# Shaping a minibinder against a UDP-glycosyltransferase domain

Our starting design is a 65-residue minibinder built from a beta sheet and a helix. Its target is a UDP-glycosyltransferase domain-containing protein from the NPAAA clade.

Target sequence: MILEHSSVGCFVTHCGAGSLTEGLINTCQMVLMPHLDSDHIINAKIMGRGLKVGVEVKKGQEDGLFTKESICEAVKTVMDDENEIGREVRTNHEKMRNLLLSHDFESSCVDGFCDKLQELVR

Starting design: MKEFKFNDANIFYFESGDDQVLLEKVKSDEEFKKAKKRAEKILKAAGAKYKIFYIRGFVFVFIFN

A model of the two together, with the target as the first chain:
Amino acid sequence: MILEHSSVGCFVTHCGAGSLTEGLINTCQMVLMPHLDSDHIINAKIMGRGLKVGVEVKKGQEDGLFTKESICEAVKTVMDDENEIGREVRTNHEKMRNLLLSHDFESSCVDGFCDKLQELVR
Amino acid sequence: MKEFKFNDANIFYFESGDDQVLLEKVKSDEEFKKAKKRAEKILKAAGAKYKIFYIRGFVFVFIFN
Repeated sequence: MILEHSSVGCFVTHCGAGSLTEGLINTCQMVLMPHLDSDHIINAKIMGRGLKVGVEVKKGQEDGLFTKESICEAVKTVMDDENEIGREVRTNHEKMRNLLLSHDFESSCVDGFCDKLQELVR
Repeated sequence: MKEFKFNDANIFYFESGDDQVLLEKVKSDEEFKKAKKRAEKILKAAGAKYKIFYIRGFVFVFIFN
């Protein structure tokens, strides 16, 4: 099944690094349905809860599996113009996409980056 | 998503719940490799849980609980 079609308005991804990179630079919204391993689950958390540039699909309460209902709910959330969560996600995604595609962003040196990182973890 | 106030267009810092994100553009893949090596040394010394992405010249450092 093709889950990463950019012209449709949203796509469902298993949250591999490559597909997330494509999702971040495309106009389609991301629905996050990670493979059941720690790496993809962490990626989905980062995109959905950290950056808020996609909507995570909820797992079934008793079986822990993704369902049609949960997938549909995530799609409705991210695509509904009147959904406040969806508006935030779409706004953040557009900002991130513009940043990643920008030619105006000035690079900084590694020393400055590491100094800022040291400040964050202090 | 909160942008770091003193950051011009070059450095973003923002918080979401307990997670923190530092994003910065580097000049080259060589600069990325240096940044990653030094960042991991800092993060491991602090006992932080982290993940690093490199996307279109940007280094994303996620620090999460």

The binder's sheet lies across several target helices, covering the target's hydrophobic I46, M47, L51, M96 and L100, and runs alongside the loop that carries F105. The binder's helix and neighboring strands meet the target helix that runs from V110 to V121.

Nothing here is measured: every structure is computed, and every effect on binding is a judgment of a modelled interface. Each variant is made from the working design, the best so far, and replaces it only if predicted to be better. Mutated positions always belong to the binder.

## 1. Position 12

Is binding preserved when we change F to V at position 12?

Result: Yes, predicted binding is essentially preserved, and the working design stays.

The binder's F12 rests against the target's L99 and F105, while the shorter valine makes no lasting contact. Losing the ring costs little, which suggests that this contact carries little of the load.

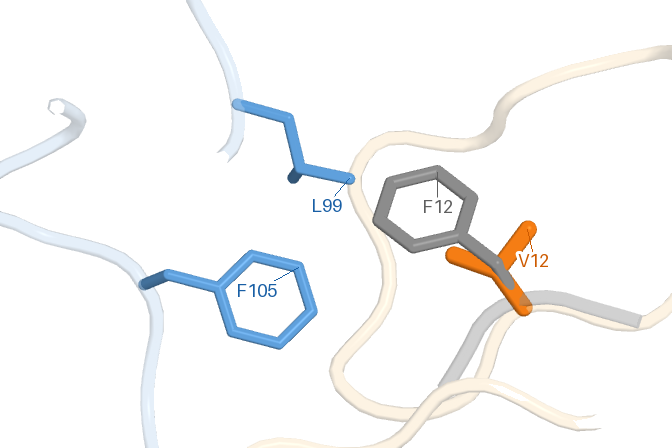
F to V at position 12 near the target's L99 and F105, with the old side chain gray, the new one orange and target residues blue. Dashes in these pictures mark polar contacts in a single prediction; the text follows the consensus of the predictions, so the two can differ.

## 2. Positions 31, 61 and 62

With E to A at position 31, V to A at position 61 and F to L at position 62, is the binder tighter or looser?

Result: Looser, by prediction, so we drop the variant.

The original side chains meet the target's V110, F113, and I46 and L51, respectively. The variant cannot be placed reliably on the target. All three replacements are smaller and may leave hydrophobic surface uncovered, but we cannot single one out.

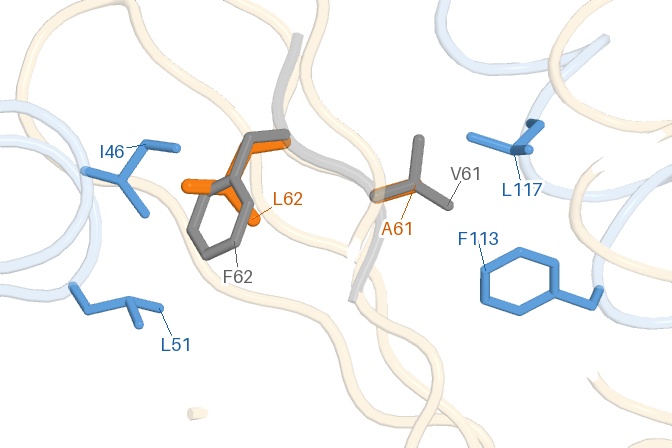
F to L at position 62 and V to A at position 61, with the target's I46, L51, F113 and L117.

## 3. Position 53

Suppose we introduce F to H at position 53. What happens to binding?

Result: Predicted binding decreases, and the mutation is set aside.

The binder's F53 lies against the target's N43, I46 and M47. With histidine, the binding arrangement becomes uncertain. Histidine keeps a flat ring but adds polar nitrogens, which probably suit the greasy isoleucine and methionine poorly.

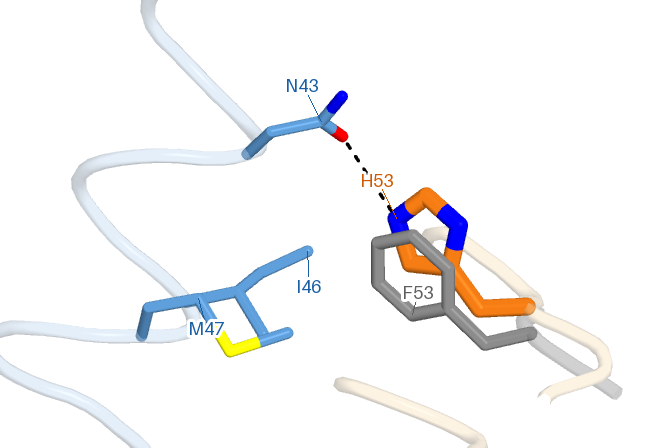
F to H at position 53, with the target's N43, I46 and M47.

## 4. Positions 9, 25 and 53

Could A to M at position 9, K to Y at position 25 and F to I at position 53 boost binding?

Result: No, they are predicted to reduce it. We keep the working design.

The binder's A9 and K25 touch the target's F105, and K25 pairs its backbone with the target's S108. No dependable structure emerges for the variant. Bulkier residues might crowd that loop, or branched isoleucine might fit poorly where F53 sat.

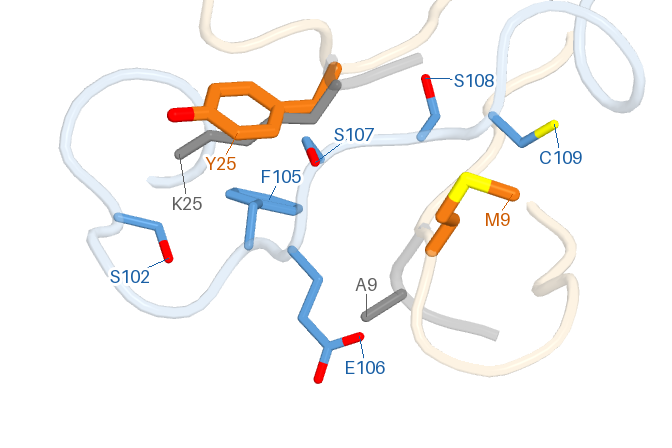
K to Y at position 25 and A to M at position 9, with the target's S102 and F105 through C109.

## 5. Positions 25, 55 and 62

Could K to R at position 25, I to L at position 55 and F to K at position 62 give a tighter hold?

Result: No, the predicted hold is far looser, and the variant is discarded.

Its placement is unresolved, so we reason from the old contacts. The first two mutations are conservative, beside the target's F105 and L100. The third puts a charge where a ring covered the target's I46 and L51, making it the likeliest cause, though it is not tested alone.

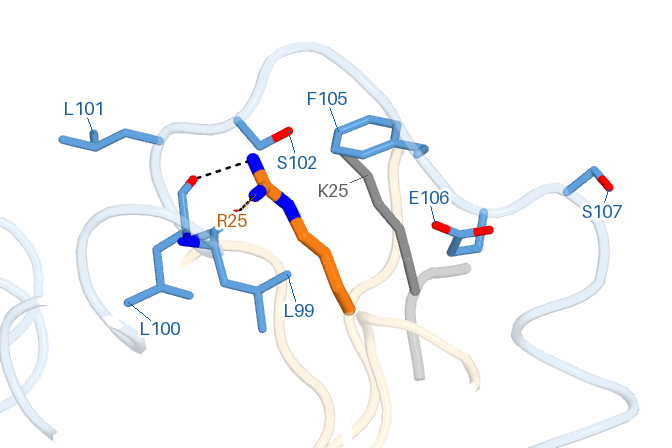
K to R at position 25, with the target's L99 through S102 and F105 through S107.

## 6. Positions 4, 9 and 53

Is binding preserved with F to M at position 4, A to V at position 9 and F to S at position 53?

Result: No, predicted binding is greatly reduced. The working design stands.

The binder's F4 has no regular target contact, and A9 touches the target's F105. The variant has no well-defined docking. Small, polar serine plausibly leaves the target's I46 and M47 uncovered, consistent with the histidine result, though the other mutations may contribute.

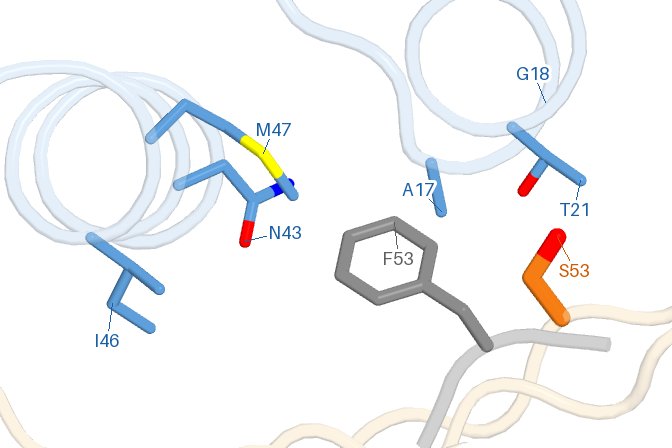
F to S at position 53, with target residues including N43, I46 and M47.

## 7. Positions 9 and 10

Do A to E at position 9 and N to G at position 10 make a tighter or a looser binder?

Result: Neither; predicted affinity roughly matches the working design, which we keep.

Both positions now only graze the target's F105, and the binder's hydrogen bond from N10 to the target's E106 backbone disappears. Elsewhere, contacts with the target's R49, L51 and L120 are lost. This edge of the interface seems forgiving.

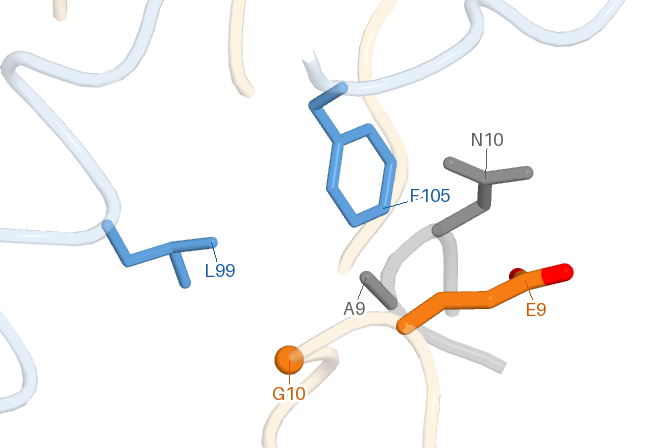
N to G at position 10 and A to E at position 9 near the target's L99 and F105, with the old binder laid onto the new pose.

## 8. Positions 38 and 59

If we introduce R to Q at position 38 and V to D at position 59, what happens to binding?

Result: Predicted binding falls sharply, so neither is kept.

The binder's R38 forms a salt bridge with the target's D111 and leans on V110 and C114, while the binder's V59 meets the target's F113. The variant finds no convincing placement. Glutamine cannot form the salt bridge, and aspartate may bury a charge against an aromatic ring. Either could explain the fall.

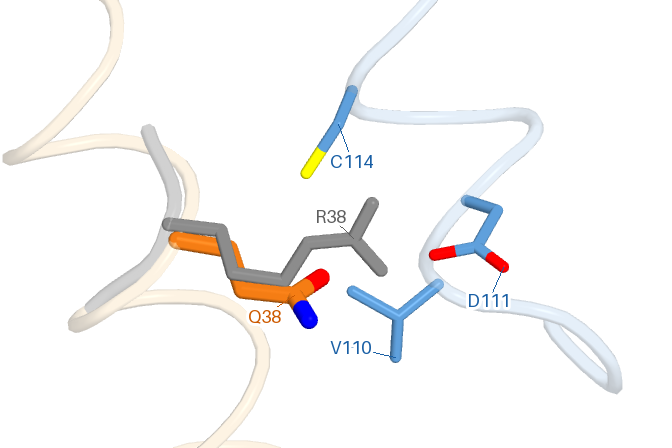
R to Q at position 38, with the target's V110, D111 and C114.

## 9. Positions 16 and 20

Could S to A at position 16 and Q to D at position 20 strengthen binding?

Result: No, they are expected to weaken it, and we leave them behind.

The binder's S16 hydrogen bonds to the target's backbone at R49 and G50, whereas Q20 only brushes the target's L120. The variant's position is uncertain. Losing the serine hydroxyl is a plausible cause, although aspartate is also a poor partner for leucine.

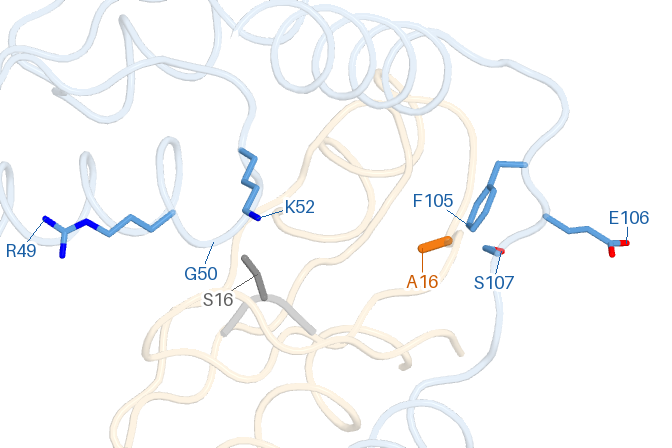
S to A at position 16, with the variant laid onto the earlier design's pose and target residues including R49, G50 and K52.

## 10. Position 56

Could R to Y at position 56 give the binder a tighter hold?

Result: Yes, the predicted hold is tighter, and this becomes the working design.

Arginine touches the target's L100 and L101 and hydrogen bonds to the L100 backbone. Tyrosine gives up that bond but keeps both leucines and reaches the target's I25. An aromatic ring probably suits this hydrophobic cluster better than a charge does. Elsewhere, the binder gains contacts with the target's L24, G50 and K116, and loses some with R49 and I42.

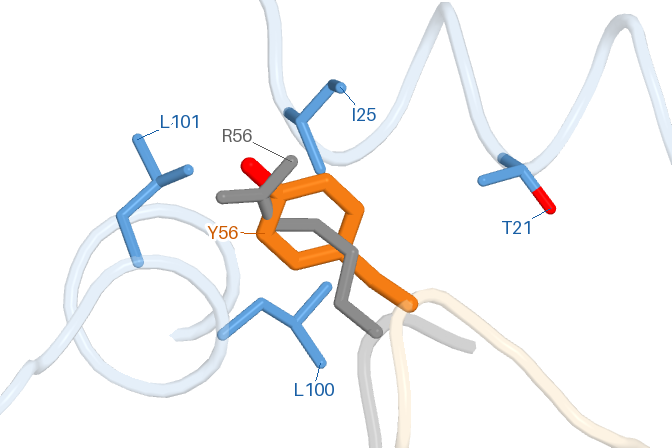
R to Y at position 56, with the target's T21, I25, L100 and L101.

## 11. Positions 2, 16 and 48

Is binding preserved with K to L at position 2, S to T at position 16 and A to V at position 48?

Result: Preserved and improved, in the prediction. All three are carried forward.

Where lysine made no lasting contact, the binder's L2 settles against the target's L51 and N92, and its backbone hydrogen bonds to N92 and K95. Threonine keeps serine's bond to the target's G50 backbone, and valine just grazes the target's V121. Position 2 changes most visibly, but the credit belongs to the set.

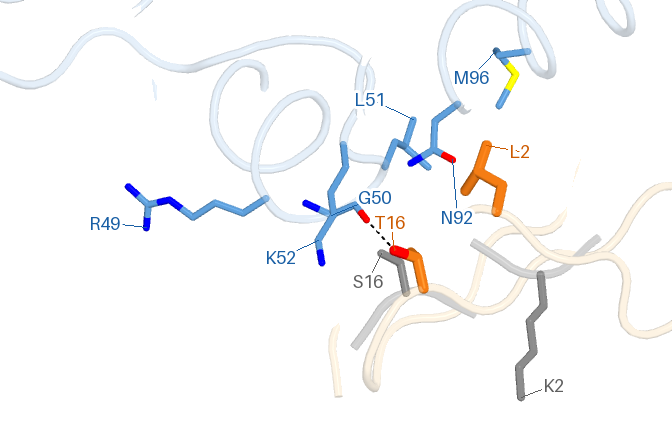
S to T at position 16 and K to L at position 2, with the target's R49 through K52, N92 and M96.

## 12. Positions 3, 12 and 58

With E to D at position 3, F to Y at position 12 and F to R at position 58, is the binder tighter or looser?

Result: Far looser, as modelled. The working design is unchanged.

Position 3 stays clear of the target. Tyrosine keeps the target's F105 but loses L99. Arginine still lies against the target's L100, reaches F105, and adds hydrogen bonds to the backbone at L100 and S102. These contacts do not explain so large a loss.

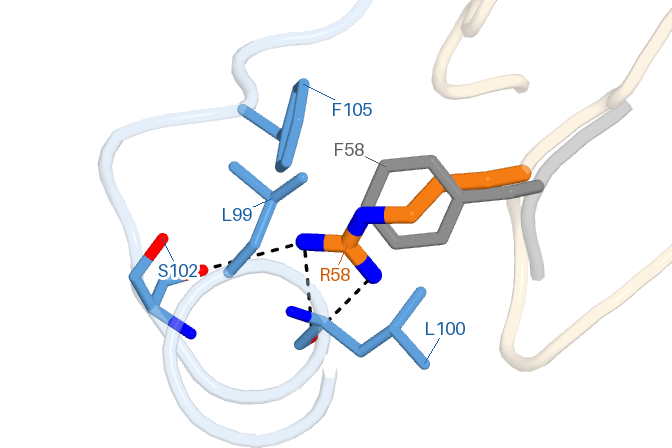
F to R at position 58, with the target's L99, L100, S102 and F105.

## 13. Positions 16, 26 and 38

Suppose we introduce T to S at position 16, V to H at position 26 and R to Y at position 38. What happens?

Result: Predicted binding drops steeply, and the variant is dropped.

No trustworthy complex emerges. Serine has already served at position 16, and the binder's V26 only skims the target's S107 and S108. Suspicion falls on losing the salt bridge to the target's D111, as in variant 8, though neither variant isolates it.

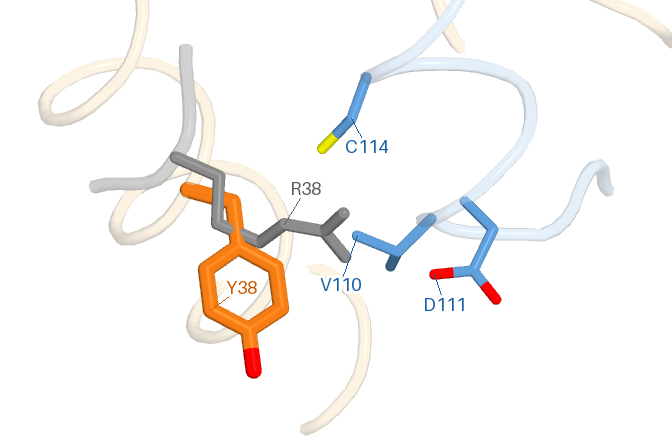
R to Y at position 38, with the target's V110, D111 and C114.

## 14. Positions 10, 24 and 58

Could N to G at position 10, E to M at position 24 and F to R at position 58 boost binding?

Result: Yes, they are predicted to boost it, and all three join the working design.

Glycine gives up a hydrogen bond to the target's S107 backbone. Methionine trades glutamate's bond to the target's C109 backbone for broader contact with S108, C109, V110 and F113, a plausible gain on this largely nonpolar patch. Arginine bonds to the target's backbone at L99 and L100. It also appears in variant 12, so its effect may depend on its companions.

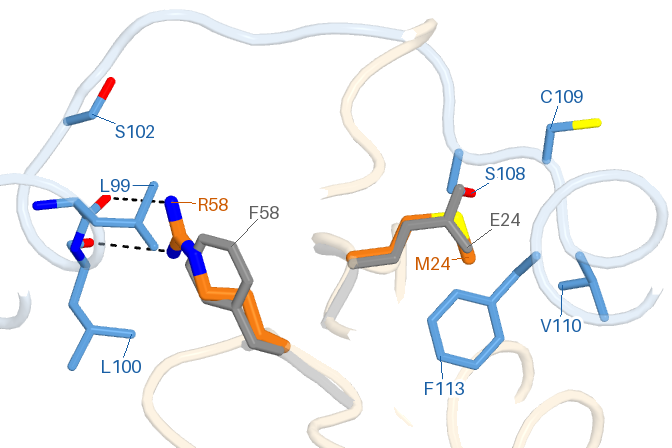
E to M at position 24 and F to R at position 58, with target residues including L99, L100, V110 and F113.

## 15. Positions 2 and 53

Could L to K at position 2 and F to M at position 53 tighten the hold?

Result: No, the predicted hold stays similar, so neither is adopted here.

Lysine loses the leucine's contacts with the target's N92, K95 and M96, although the binder's M1 now reaches N92. Methionine keeps only the target's M47 from the patch that phenylalanine covered. Either both mutations are mild or their effects offset each other.

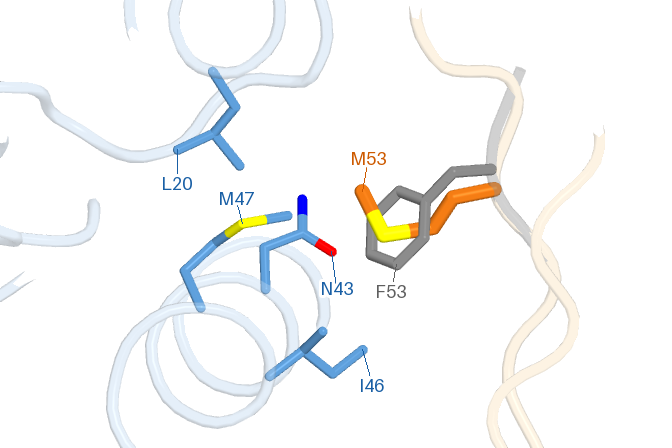
F to M at position 53, with the target's L20, N43, I46 and M47.

## 16. Positions 22 and 27

Is binding preserved with L to Y at position 22 and K to R at position 27?

Result: No, it is predicted to be much weaker. We keep the working design.

Tyrosine meets the same target residues as leucine: F113, K116, L117 and L120. Position 27 remains at the fringe, near the target's S107. Elsewhere, the binder gains contact with the target's K95 but loses some with D111, K116 and L120. The larger ring may crowd the helix, though the contacts alone do not establish that.

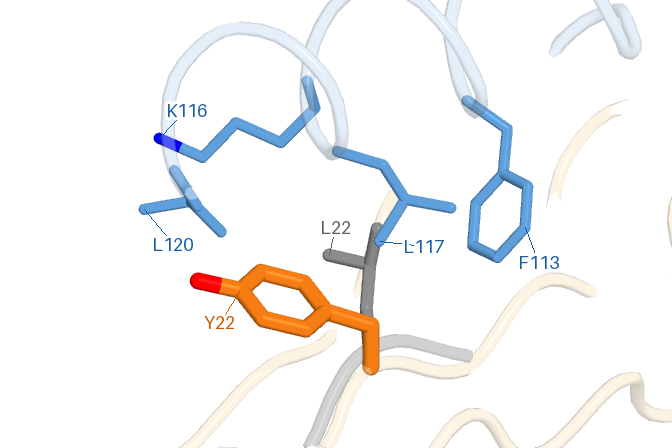
L to Y at position 22, with the target's F113, K116, L117 and L120.

## 17. Positions 22 and 53

Do L to V at position 22 and F to M at position 53 make a tighter or a looser binder?

Result: Tighter, by prediction, and both are carried forward.

Valine keeps the target's F113, K116 and L117 but releases L120. Methionine covers the target's I46 and M47 without reaching N43. Nearby contacts shift, with the binder's F4 gaining the target's K95 and M96. Compact, strand-friendly valine may let the sheet sit more snugly, but neither mutation is tested alone.

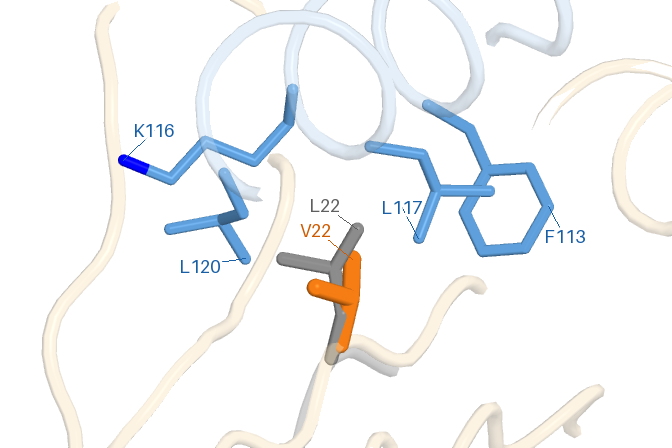
L to V at position 22, with the target's F113, K116, L117 and L120.

## What this target wants from a binder

Variant 17 is the best design overall. Its interface is modelled with confidence, and its predicted binding is far better than the starting design's.

Final design: MLEFKFNDAGIFYFETGDDQVVLMKVKSDEEFKKAKKRAEKILKAAGVKYKIMYIYGRVFVFIFN

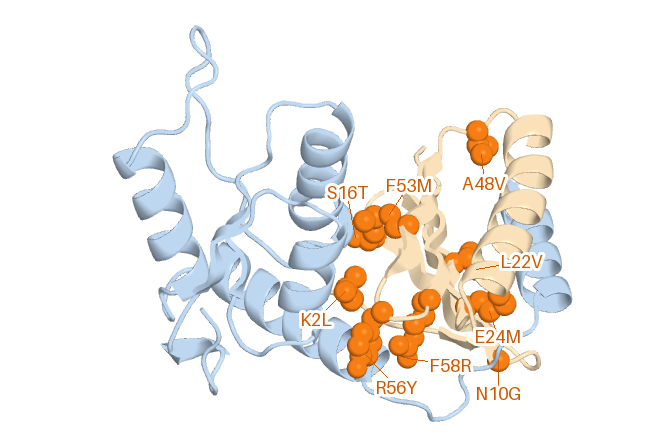
The whole final complex, with the target pale blue, the binder pale orange and the side chains that differ from the start as orange spheres.

The predictions favor broad hydrophobic coverage by the binder's sheet. The clearest single gain is tyrosine at binder position 56, against the target's I25, L100 and L101. Position 53 suits phenylalanine or methionine over the target's I46 and M47, with the binder's F62 covering I46 and L51.

The other lessons come mostly from combined mutations and are less certain. Around the target's F113, the predictions favor valine at binder positions 22, 59 and 61 and methionine at 24. They also favor keeping polar anchors: a hydroxyl at position 16 for the target's G50 backbone, and arginine at 38 for its D111. Arginine at 58 can engage the target's backbone near L100, though it appears in both a gain and a loss. Positions 9 and 10 seem more forgiving, and 12 tolerates valine.

The predictions argue against polar residues at binder position 53, charges at 59 or 62, a bulky ring at 22, and giving up the salt bridge at 38.